Engineer: A strand leucine with its backbone open to hydrogen bonding marks this site on the target, a ribosomal protein eL8/eL30/eS12/Gadd45 domain-containing protein from Eubacteriales.

The target sequence is: MAGTVLNMIGLARRARQVESGDAAVRSAVGRNKVRLIILAEDAAERTRKAFELVAGDAGIPLISYGSKINLGRILNKPSRSVVAIIDDNFARAIVMAMEKGGGKA

The starting nanobody is: QVQLVESGGGLVQPGGSLRLSCVDSRSRLGLFIPNWYRQAPGKERELVAALTPAGKTKYADSVKGRFTISRDNAKNTVYLQMRDLKPEDTAVYYCNLRSVGSDVEIPWGQGTQVTVSS

Modelled complex:
Amino acid sequence: MAGTVLNMIGLARRARQVESGDAAVRSAVGRNKVRLIILAEDAAERTRKAFELVAGDAGIPLISYGSKINLGRILNKPSRSVVAIIDDNFARAIVMAMEKGGGKA
Amino acid sequence: QVQLVESGGGLVQPGGSLRLSCVDSRSRLGLFIPNWYRQAPGKERELVAALTPAGKTKYADSVKGRFTISRDNAKNTVYLQMRDLKPEDTAVYYCNLRSVGSDVEIPWGQGTQVTVSS
């Protein structure tokens, strides 16, 4: 199940349905494009609090999953604390995979 | 700003039925865990029912068999069907949306009053 979540994030990246990093994700939220926010489980507390507030205000589901290193690797980027999924179908698939895997990775 | 709007409350006699609705036009309802809570005067807010994206349900023991939570993702609406209502069900009912795997939730709405009395 955890591998399924990473696989779905990777597929979303290939389909260009992912934003990552603080600034890009905030910009996408402001443009009402974000369908799911993914925070690394080892994200700094300041970052976690900031995006929990952003997600709640915008009505966007947020999950905690993986590590900064794992998220960066699947996106072919340096470590990433925060990732946004832009597409409804990928977002749904990820949420379903999270529920089946018992939540956090 | 995202707001949850509850409706469908009212005054009903014991044994009666009501269906509560909760609408959020901006959310992707199917990606959240909708919950119904209630709060009677002088008491803490308590969970009544929850429904996960995969369709799993949870009910407070006091309402099992009488209340049914459901959703219509096309209408961004969650429902609470209440049957065999009792005076102890009198409360303000709130809906809330929580994320899978995190503590993030949509801010609460104003609620809808349910009153069960003769």
């Amino acid at each position: 199940m955890a591998g399924t979540v990473l696989n779905m994030i990777g597929l979303a990246r290939r389909a260009r349905q992912v934003e990552s990093g603080d600034a890009a994700v905030r910009s996408a939220v402001g443009r009402n494009k974000v369908r799911l926010i993914i925070l690394a489980e080892d994200a700094a507390e300041r970052t976690r609090k900031a995006f929990e507030l952003v997600a709640g205000d915008a009505g966007i589901p947020l999950i905690s999953y993986g590590s900064k290193i794992n998220l960066g690797r699947i996106l072919n980027k340096p470590s990433r604390s925060v990732v946004a999924i832009i597409d409804d179908n990928f977002a749904r698939a990820i949420v379903m995979a999270m529920e089946k895997g018992g939540g956090k990775a | 700003q995202v707001q949850l709007v509850e409706s469908g409350g009212g005054l009903v006699q014991p044994g009666g039925s009501l269906r509560l609705s909760c609408v959020d036009s901006r959310s992707r309802l199917g990606l959240f865990i909708p919950n119904w809570y209630r709060q009677a005067p002088g008491k803490e807010r308590e969970l009544v029912a929850a429904l996960t994206p995969a369709g799993k349900t949870k009910y407070a023991d006091s309402v099992k068999g009488r209340f049914t939570i459901s959703r219509d993702n096309a209408k961004n609406t969650v429902y609470l069907q209440m049957r065999d209502l009792k005076p102890e069900d009198t409360a303000v009912y709130y809906c809330n949306l929580r994320s899978v795997g995190s503590d993030v939730e949509i801010p609460w709405g104003q609620g809808t009053q349910v009153t069960v009395s003769s």

Numbering runs sequentially along each chain, with no antibody scheme. How do the two meet?

Analyst: Every structure and outcome here comes from computed models of the complex, not from measurement. That leucine is target Leu62, whose backbone hydrogen-bonds to Ser99 and Ser102 of the binder's CDR3. In CDR1, Leu31 and Phe32 lie against target Pro61, while CDR2 meets the target helix bearing Val95, Met96 and Glu99.

Engineer: What does p.Gly30Asp do in CDR1?

Analyst: It is predicted to strengthen binding. Gly30 has no lasting contact, whereas Asp30 forms a salt bridge with target Arg92, and that charge pairing probably explains the gain. This mutant becomes the best design so far.

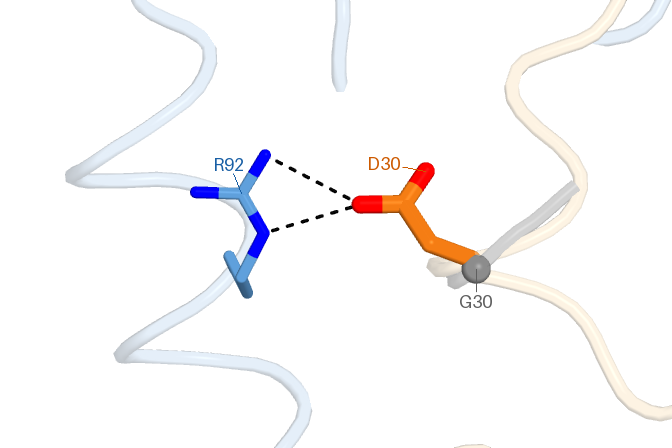
The replacement p.Gly30Asp beside target Arg92, with the old side chain gray, the new one orange and target residues blue. Here and below, any dashes link polar atoms that lie close in one sampled model; the text follows the consensus of the predictions, so the two can differ.

Engineer: And p.Arg28Met, in the same loop?

Analyst: Predicted affinity is about the same, so Arg28 stays. It forms a salt bridge with target Asp88 but sits near the target's positive Arg35 and Arg92. Methionine instead rests against target Arg35 and Ile60, so losing attraction and relieving repulsion may cancel out.

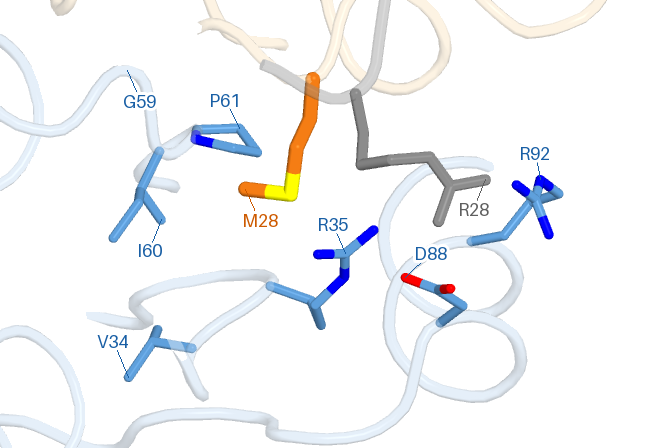
The site of p.Arg28Met, with target Arg35, Ile60, Asp88 and Arg92.

Engineer: What about p.Arg28Leu with p.Gly101Trp and p.Val104Ile in CDR3?

Analyst: That mutant scores far below the best design so far. It has no reliable placement, so its contacts are unknown. Binder Gly101 normally bonds backbone to backbone with target Ser64, and Val104 touches target Glu52 and Leu62. Tryptophan may crowd that close approach, but no replacement can be singled out.

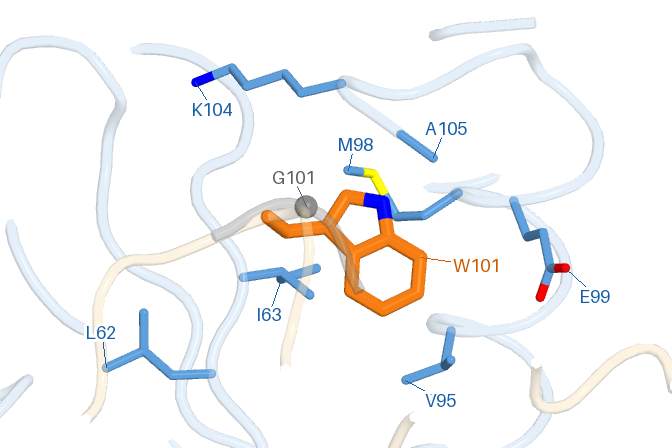
A view of p.Gly101Trp among target Leu62, Ile63, Val95, Met98 and Glu99.

Engineer: How does p.Ser102Glu fare?

Analyst: It is predicted to weaken binding. Glutamate gains salt bridges with target Arg48 and Lys104 and a hydrogen bond to target Ser64, but approaches the target's negative Glu52. Serine's bond to the Leu62 backbone disappears, as does Gly101's to Ser64. Repulsion and a disturbed fit along the strand seem to outweigh the gains.

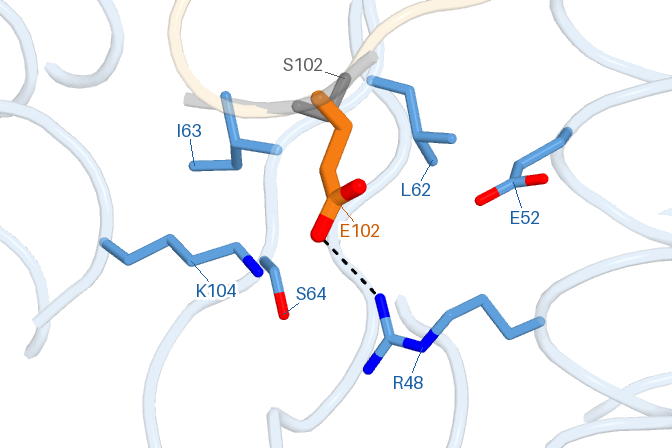
The replacement p.Ser102Glu with target Arg48, Glu52, Leu62, Ser64 and Lys104.

Engineer: Suppose p.Pro53Asp in CDR2 joins p.Gly101Leu and p.Pro107Val in CDR3?

Analyst: Predicted affinity is much lower, and the binder's position is uncertain. Pro53 ordinarily lies on target Val95 and Met96, a nonpolar patch unlikely to suit aspartate, and Pro107 touches target Gly56. Bulk at binder position 101 is again a suspect, though the causes cannot be separated.

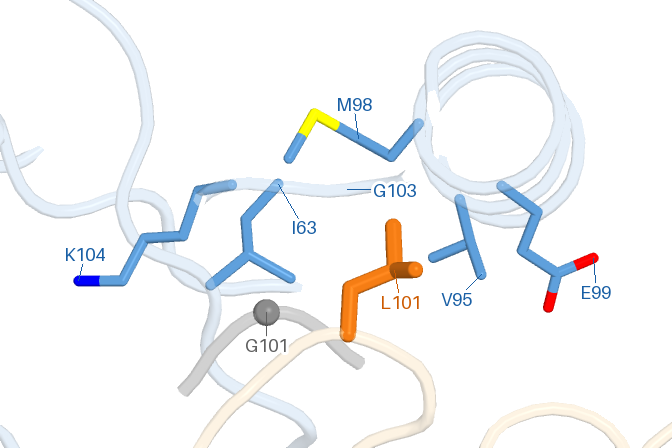
The site of p.Gly101Leu, with target Ile63, Val95, Met98 and Glu99.

Engineer: What happens with p.Ile106Leu?

Analyst: It scores level with the best design so far and is not kept. This CDR3 side chain trades contact with target Gly59 for Gly56, apparently an even exchange.

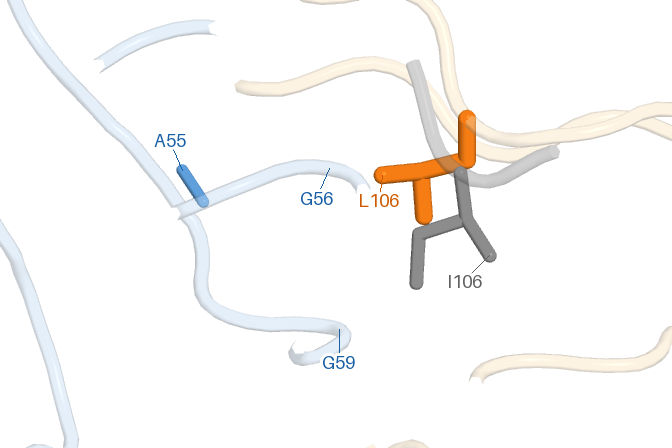
A view of p.Ile106Leu beside target Ala55, Gly56 and Gly59.

Engineer: And p.Arg28Asn, p.Phe32Val and p.Pro107Ser together?

Analyst: Predicted binding is essentially unchanged, and none is carried forward. Asn28 only grazes target Asp88, Val32 keeps target Pro61 but loses Gly59 and Ile60, and Ser107 leaves target Gly56. Binder Gly101 and Ser102 also lose their hydrogen bonds to the strand. The contacts don't explain why this costs so little, although removing Arg28's repulsion may compensate.

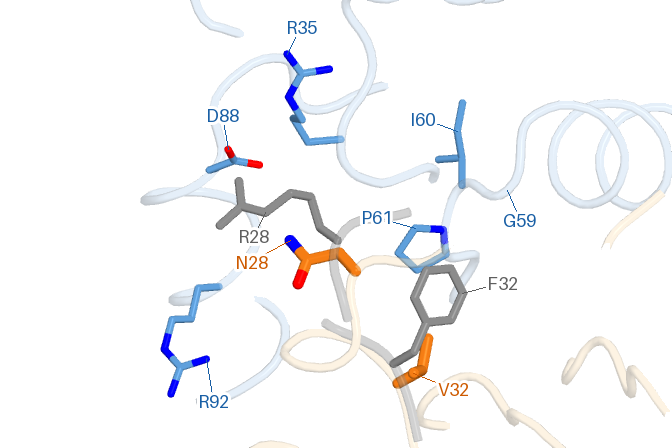
The replacements p.Arg28Asn and p.Phe32Val with target Arg35, Gly59, Ile60, Pro61, Asp88 and Arg92.

Engineer: What comes of p.Asp30Asn with p.Pro53Tyr?

Analyst: The pair is predicted to destabilize the complex greatly, leaving no trustworthy arrangement. Asparagine lacks the charge that pairs with target Arg92, and tyrosine may be too large for proline's place against target Val95 and Met96. Either or both could be responsible.

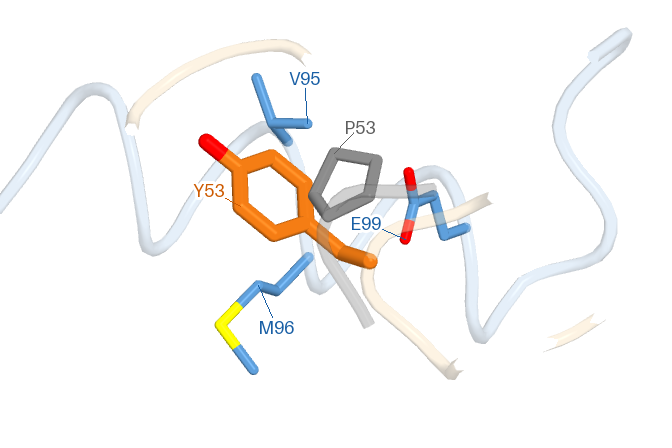
The site of p.Pro53Tyr, with target Val95, Met96 and Glu99.

Engineer: How about p.Arg28Lys, p.Ser99Pro and p.Pro107Ile?

Analyst: This mutant scores far below the best design so far and cannot be placed with confidence. Lysine preserves the charge near target Asp88, while isoleucine replaces the proline touching target Gly56. Pro99 removes the hydroxyl available to target Leu62 and constrains the loop, a plausible but unisolated cause.

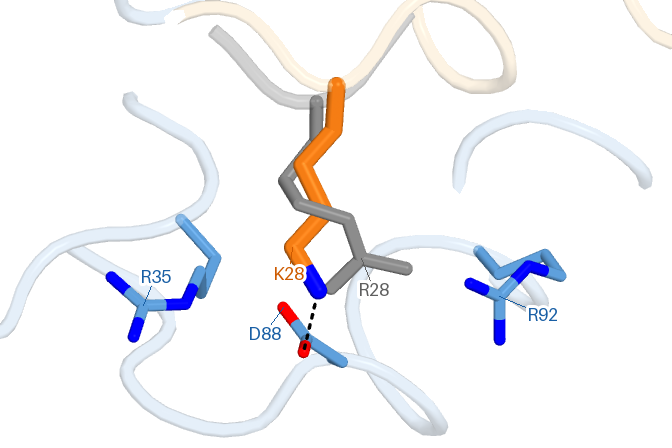
A view of p.Arg28Lys near target Arg35, Asp88 and Arg92.

Engineer: What do p.Asp30Phe, p.Ser99Gly and p.Ile106Thr give?

Analyst: Lower predicted affinity. Phe30 leans on target Arg92 without the salt bridge, Gly99 hardly reaches target Leu62, and Thr106 leaves target Gly59. Binder positions 99, 101 and 102 all lose their hydrogen bonds to the strand, so the cost may be spread over CDR1 and CDR3.

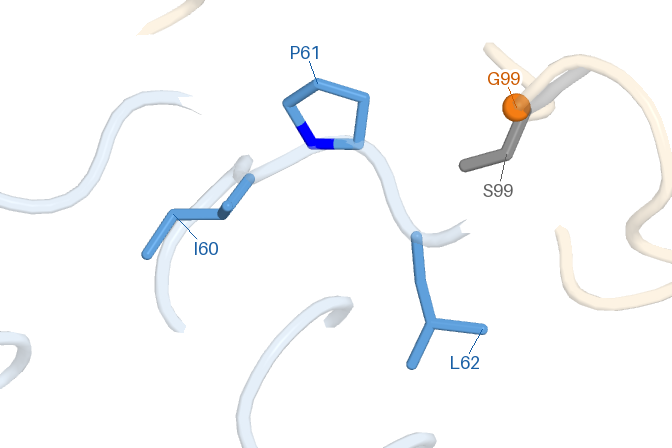
The replacement p.Ser99Gly beside target Ile60, Pro61 and Leu62.

Engineer: And p.Ser99Ile by itself?

Analyst: It is predicted to weaken binding sharply, with no dependable bound structure. Here the effect belongs to binder position 99. Serine fits against target Leu62 and bonds to its backbone, whereas isoleucine's branched side chain offers no hydrogen bond and probably lacks room.

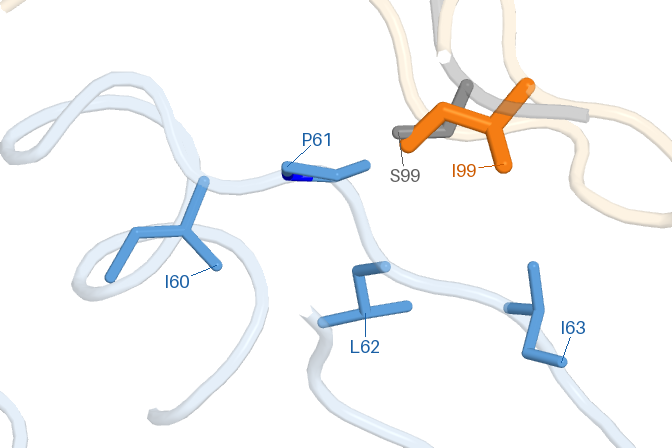
The site of p.Ser99Ile, with target Ile60, Pro61, Leu62 and Ile63.

Engineer: Back in CDR1, what does p.Arg26Lys do?

Analyst: Predicted affinity holds steady, and the replacement is not kept. Arginine's hydrogen bond to the backbone of target Asp57 goes, and lysine finds no regular partner, while binder Val2 gains contact with target Gly59. That bond appears dispensable.

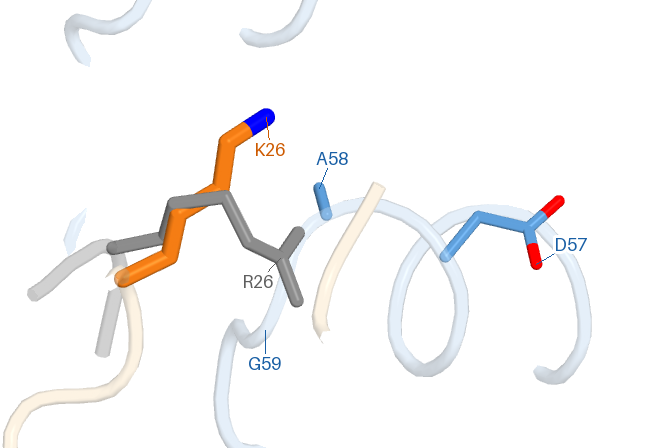
A view of p.Arg26Lys near target Asp57, Ala58 and Gly59.

Engineer: What about p.Leu31Trp, p.Phe32Trp and p.Val104Lys?

Analyst: Together they are predicted to destabilize the complex severely, and no new contacts can be trusted. Before the change, Leu31 touches target Pro61, Arg92 and Val95, and Phe32 covers target Gly59 through Pro61. Tryptophans may overfill that space, and lysine may fit poorly against target Leu62 despite the nearby Glu52.

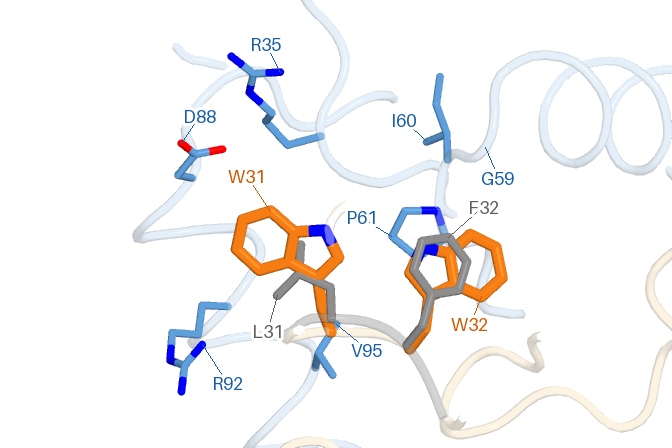
The replacements p.Leu31Trp and p.Phe32Trp with target Gly59, Ile60, Pro61, Arg92 and Val95.

Engineer: How do p.Arg26Val and p.Pro107Thr fare?

Analyst: This mutant scores above the best design so far, and both replacements carry forward. Val26 rests on target Gly59 instead of bonding to Asp57, and Thr107 gives up proline's contact with target Gly56. Binder Arg28 also loses its close approach to target Arg35. Less repulsion or a freer CDR3 could help, but neither replacement earns the credit alone.

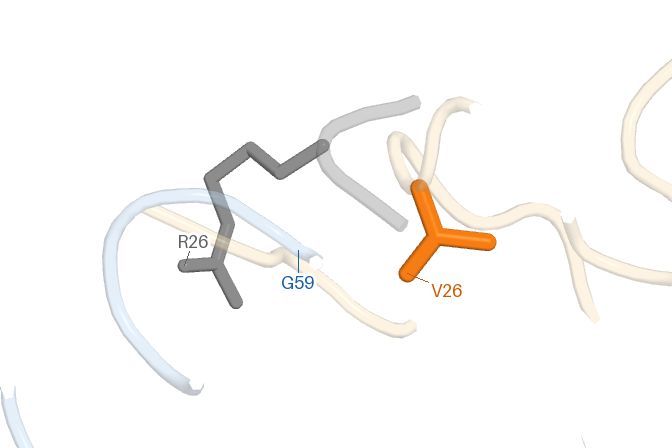
The replacement p.Arg26Val beside target Gly59, with the old binder laid onto the new pose.

Engineer: What does p.Leu31Glu do to that design?

Analyst: Predicted affinity is far lower, with no convincing placement. Leucine nestles among target Pro61, Ala91, Arg92 and Val95. Burying a carboxylate in that mostly nonpolar patch probably costs more than Arg92 can repay.

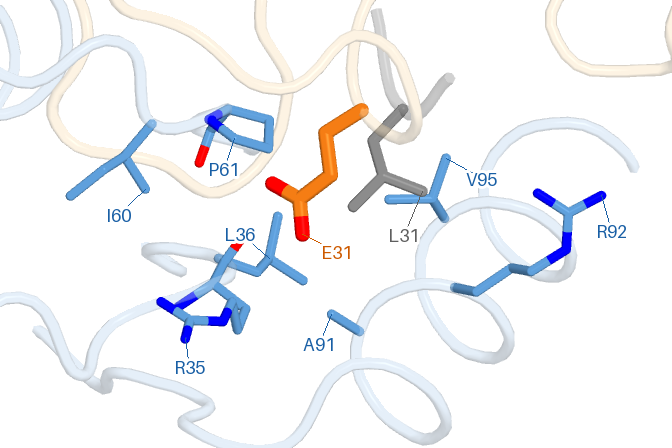
The p.Leu31Glu mutant laid onto the earlier design's pose, with target Pro61, Ala91, Arg92 and Val95.

Engineer: And p.Arg28Met with p.Ala54Arg and p.Ile106Thr?

Analyst: They are predicted to stabilize the complex, and all join the best design so far. Met28 lies against target Arg35, Asp88 and Arg92, with neither the earlier salt bridge nor the repulsion. In CDR2, Arg54 keeps alanine's backbone hydrogen bond to target Glu99 and extends over Met96 and Lys100, despite that lysine's like charge. Thr106 loses isoleucine's contact with target Gly56. Since p.Arg28Met alone is neutral in an earlier design, Arg54's wider contact is a plausible source of the gain, though it is never isolated.

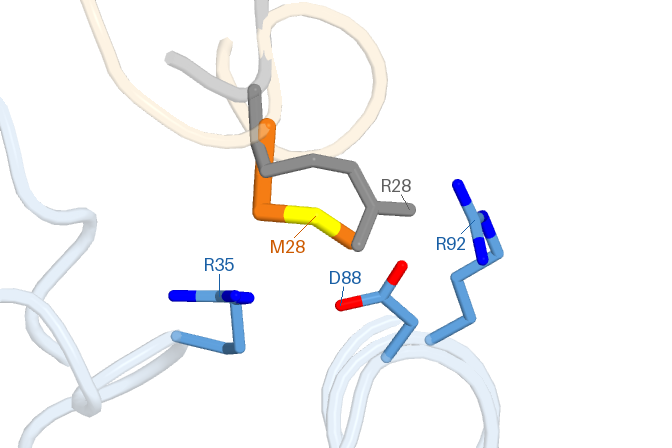
The site of p.Arg28Met, with target Arg35, Asp88 and Arg92.

Engineer: What happens with p.Val26Arg, p.Phe32Gly and p.Ser102Thr?

Analyst: Predicted affinity is higher, and all are kept. The binder shifts on the target. Arg26 trades valine's contact with target Gly59 for hydrogen bonds to target Arg35 and the Ala58 backbone, and binder Ser27 also bonds to Arg35. Gly32 gives up target Ile60 and Pro61, while Leu31 exchanges target Pro61 and Val95 for Arg35. Thr102 preserves the bond to the Leu62 backbone and adds contact along target Leu62, Ile63 and Ser64. Removing the phenyl ring may let CDR1 resettle, but the contributions cannot be separated.

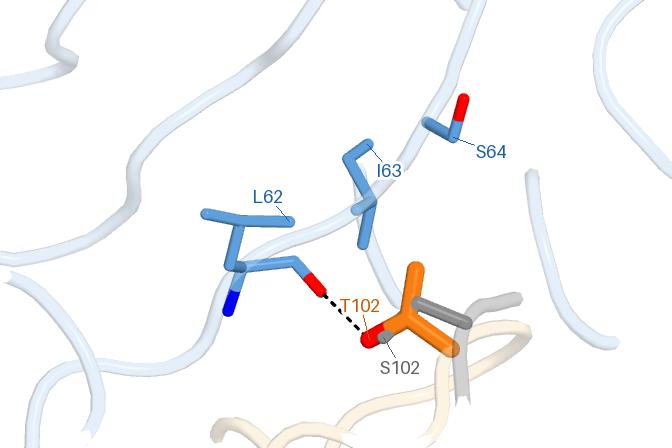
A view of p.Ser102Thr against target Leu62, Ile63 and Ser64.

Engineer: Which design is best overall?

Analyst: That last mutant, which scores far above the start and has a confidently predicted interface. It carries p.Arg28Met, p.Gly30Asp, p.Phe32Gly, p.Ala54Arg, p.Ser102Thr, p.Ile106Thr and p.Pro107Thr, with position 26 back to arginine.

Its sequence is: QVQLVESGGGLVQPGGSLRLSCVDSRSMLDLGIPNWYRQAPGKERELVAALTPRGKTKYADSVKGRFTISRDNAKNTVYLQMRDLKPEDTAVYYCNLRSVGTDVETTWGQGTQVTVSS

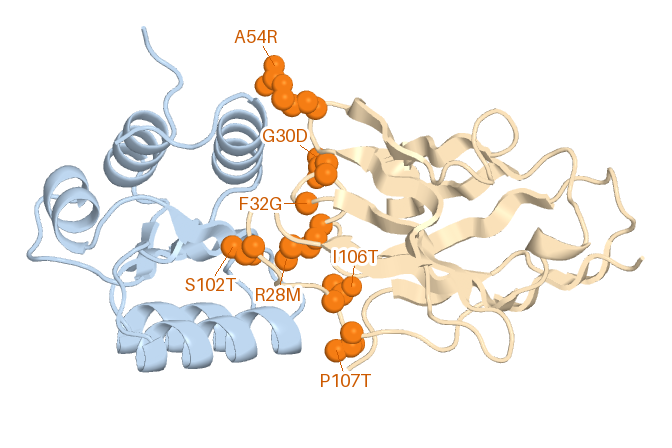
The whole final complex, with the target pale blue, the binder pale orange and side chains that differ from the start as orange spheres.

Engineer: So what does this target want from a binder?

Analyst: Along the strand, the predictions favor small hydroxyl side chains that reach the backbone of target Leu62: serine at binder position 99, and serine or threonine at 102. Nearby, binder Val100 and Val104 supply compact nonpolar contact.

In CDR1, they favor aspartate at 30 opposite target Arg92, the only gain traced to a single replacement, and nonpolar leucine at 31. Positions 26, 28 and 32 tolerate some variety, as do 106 and 107 in CDR3. In CDR2, the favored design holds target Glu99 through Thr52 and the Arg54 backbone, with Pro53 and the long arginine side chain lying along the helix.

The predictions argue against isoleucine at binder position 99 and glutamate at 31 or 102, even where new salt bridges form. Less certainly, because these appear only in combinations, they disfavor bulk at 101, tryptophans at 31 and 32, and aspartate or tyrosine in place of Pro53.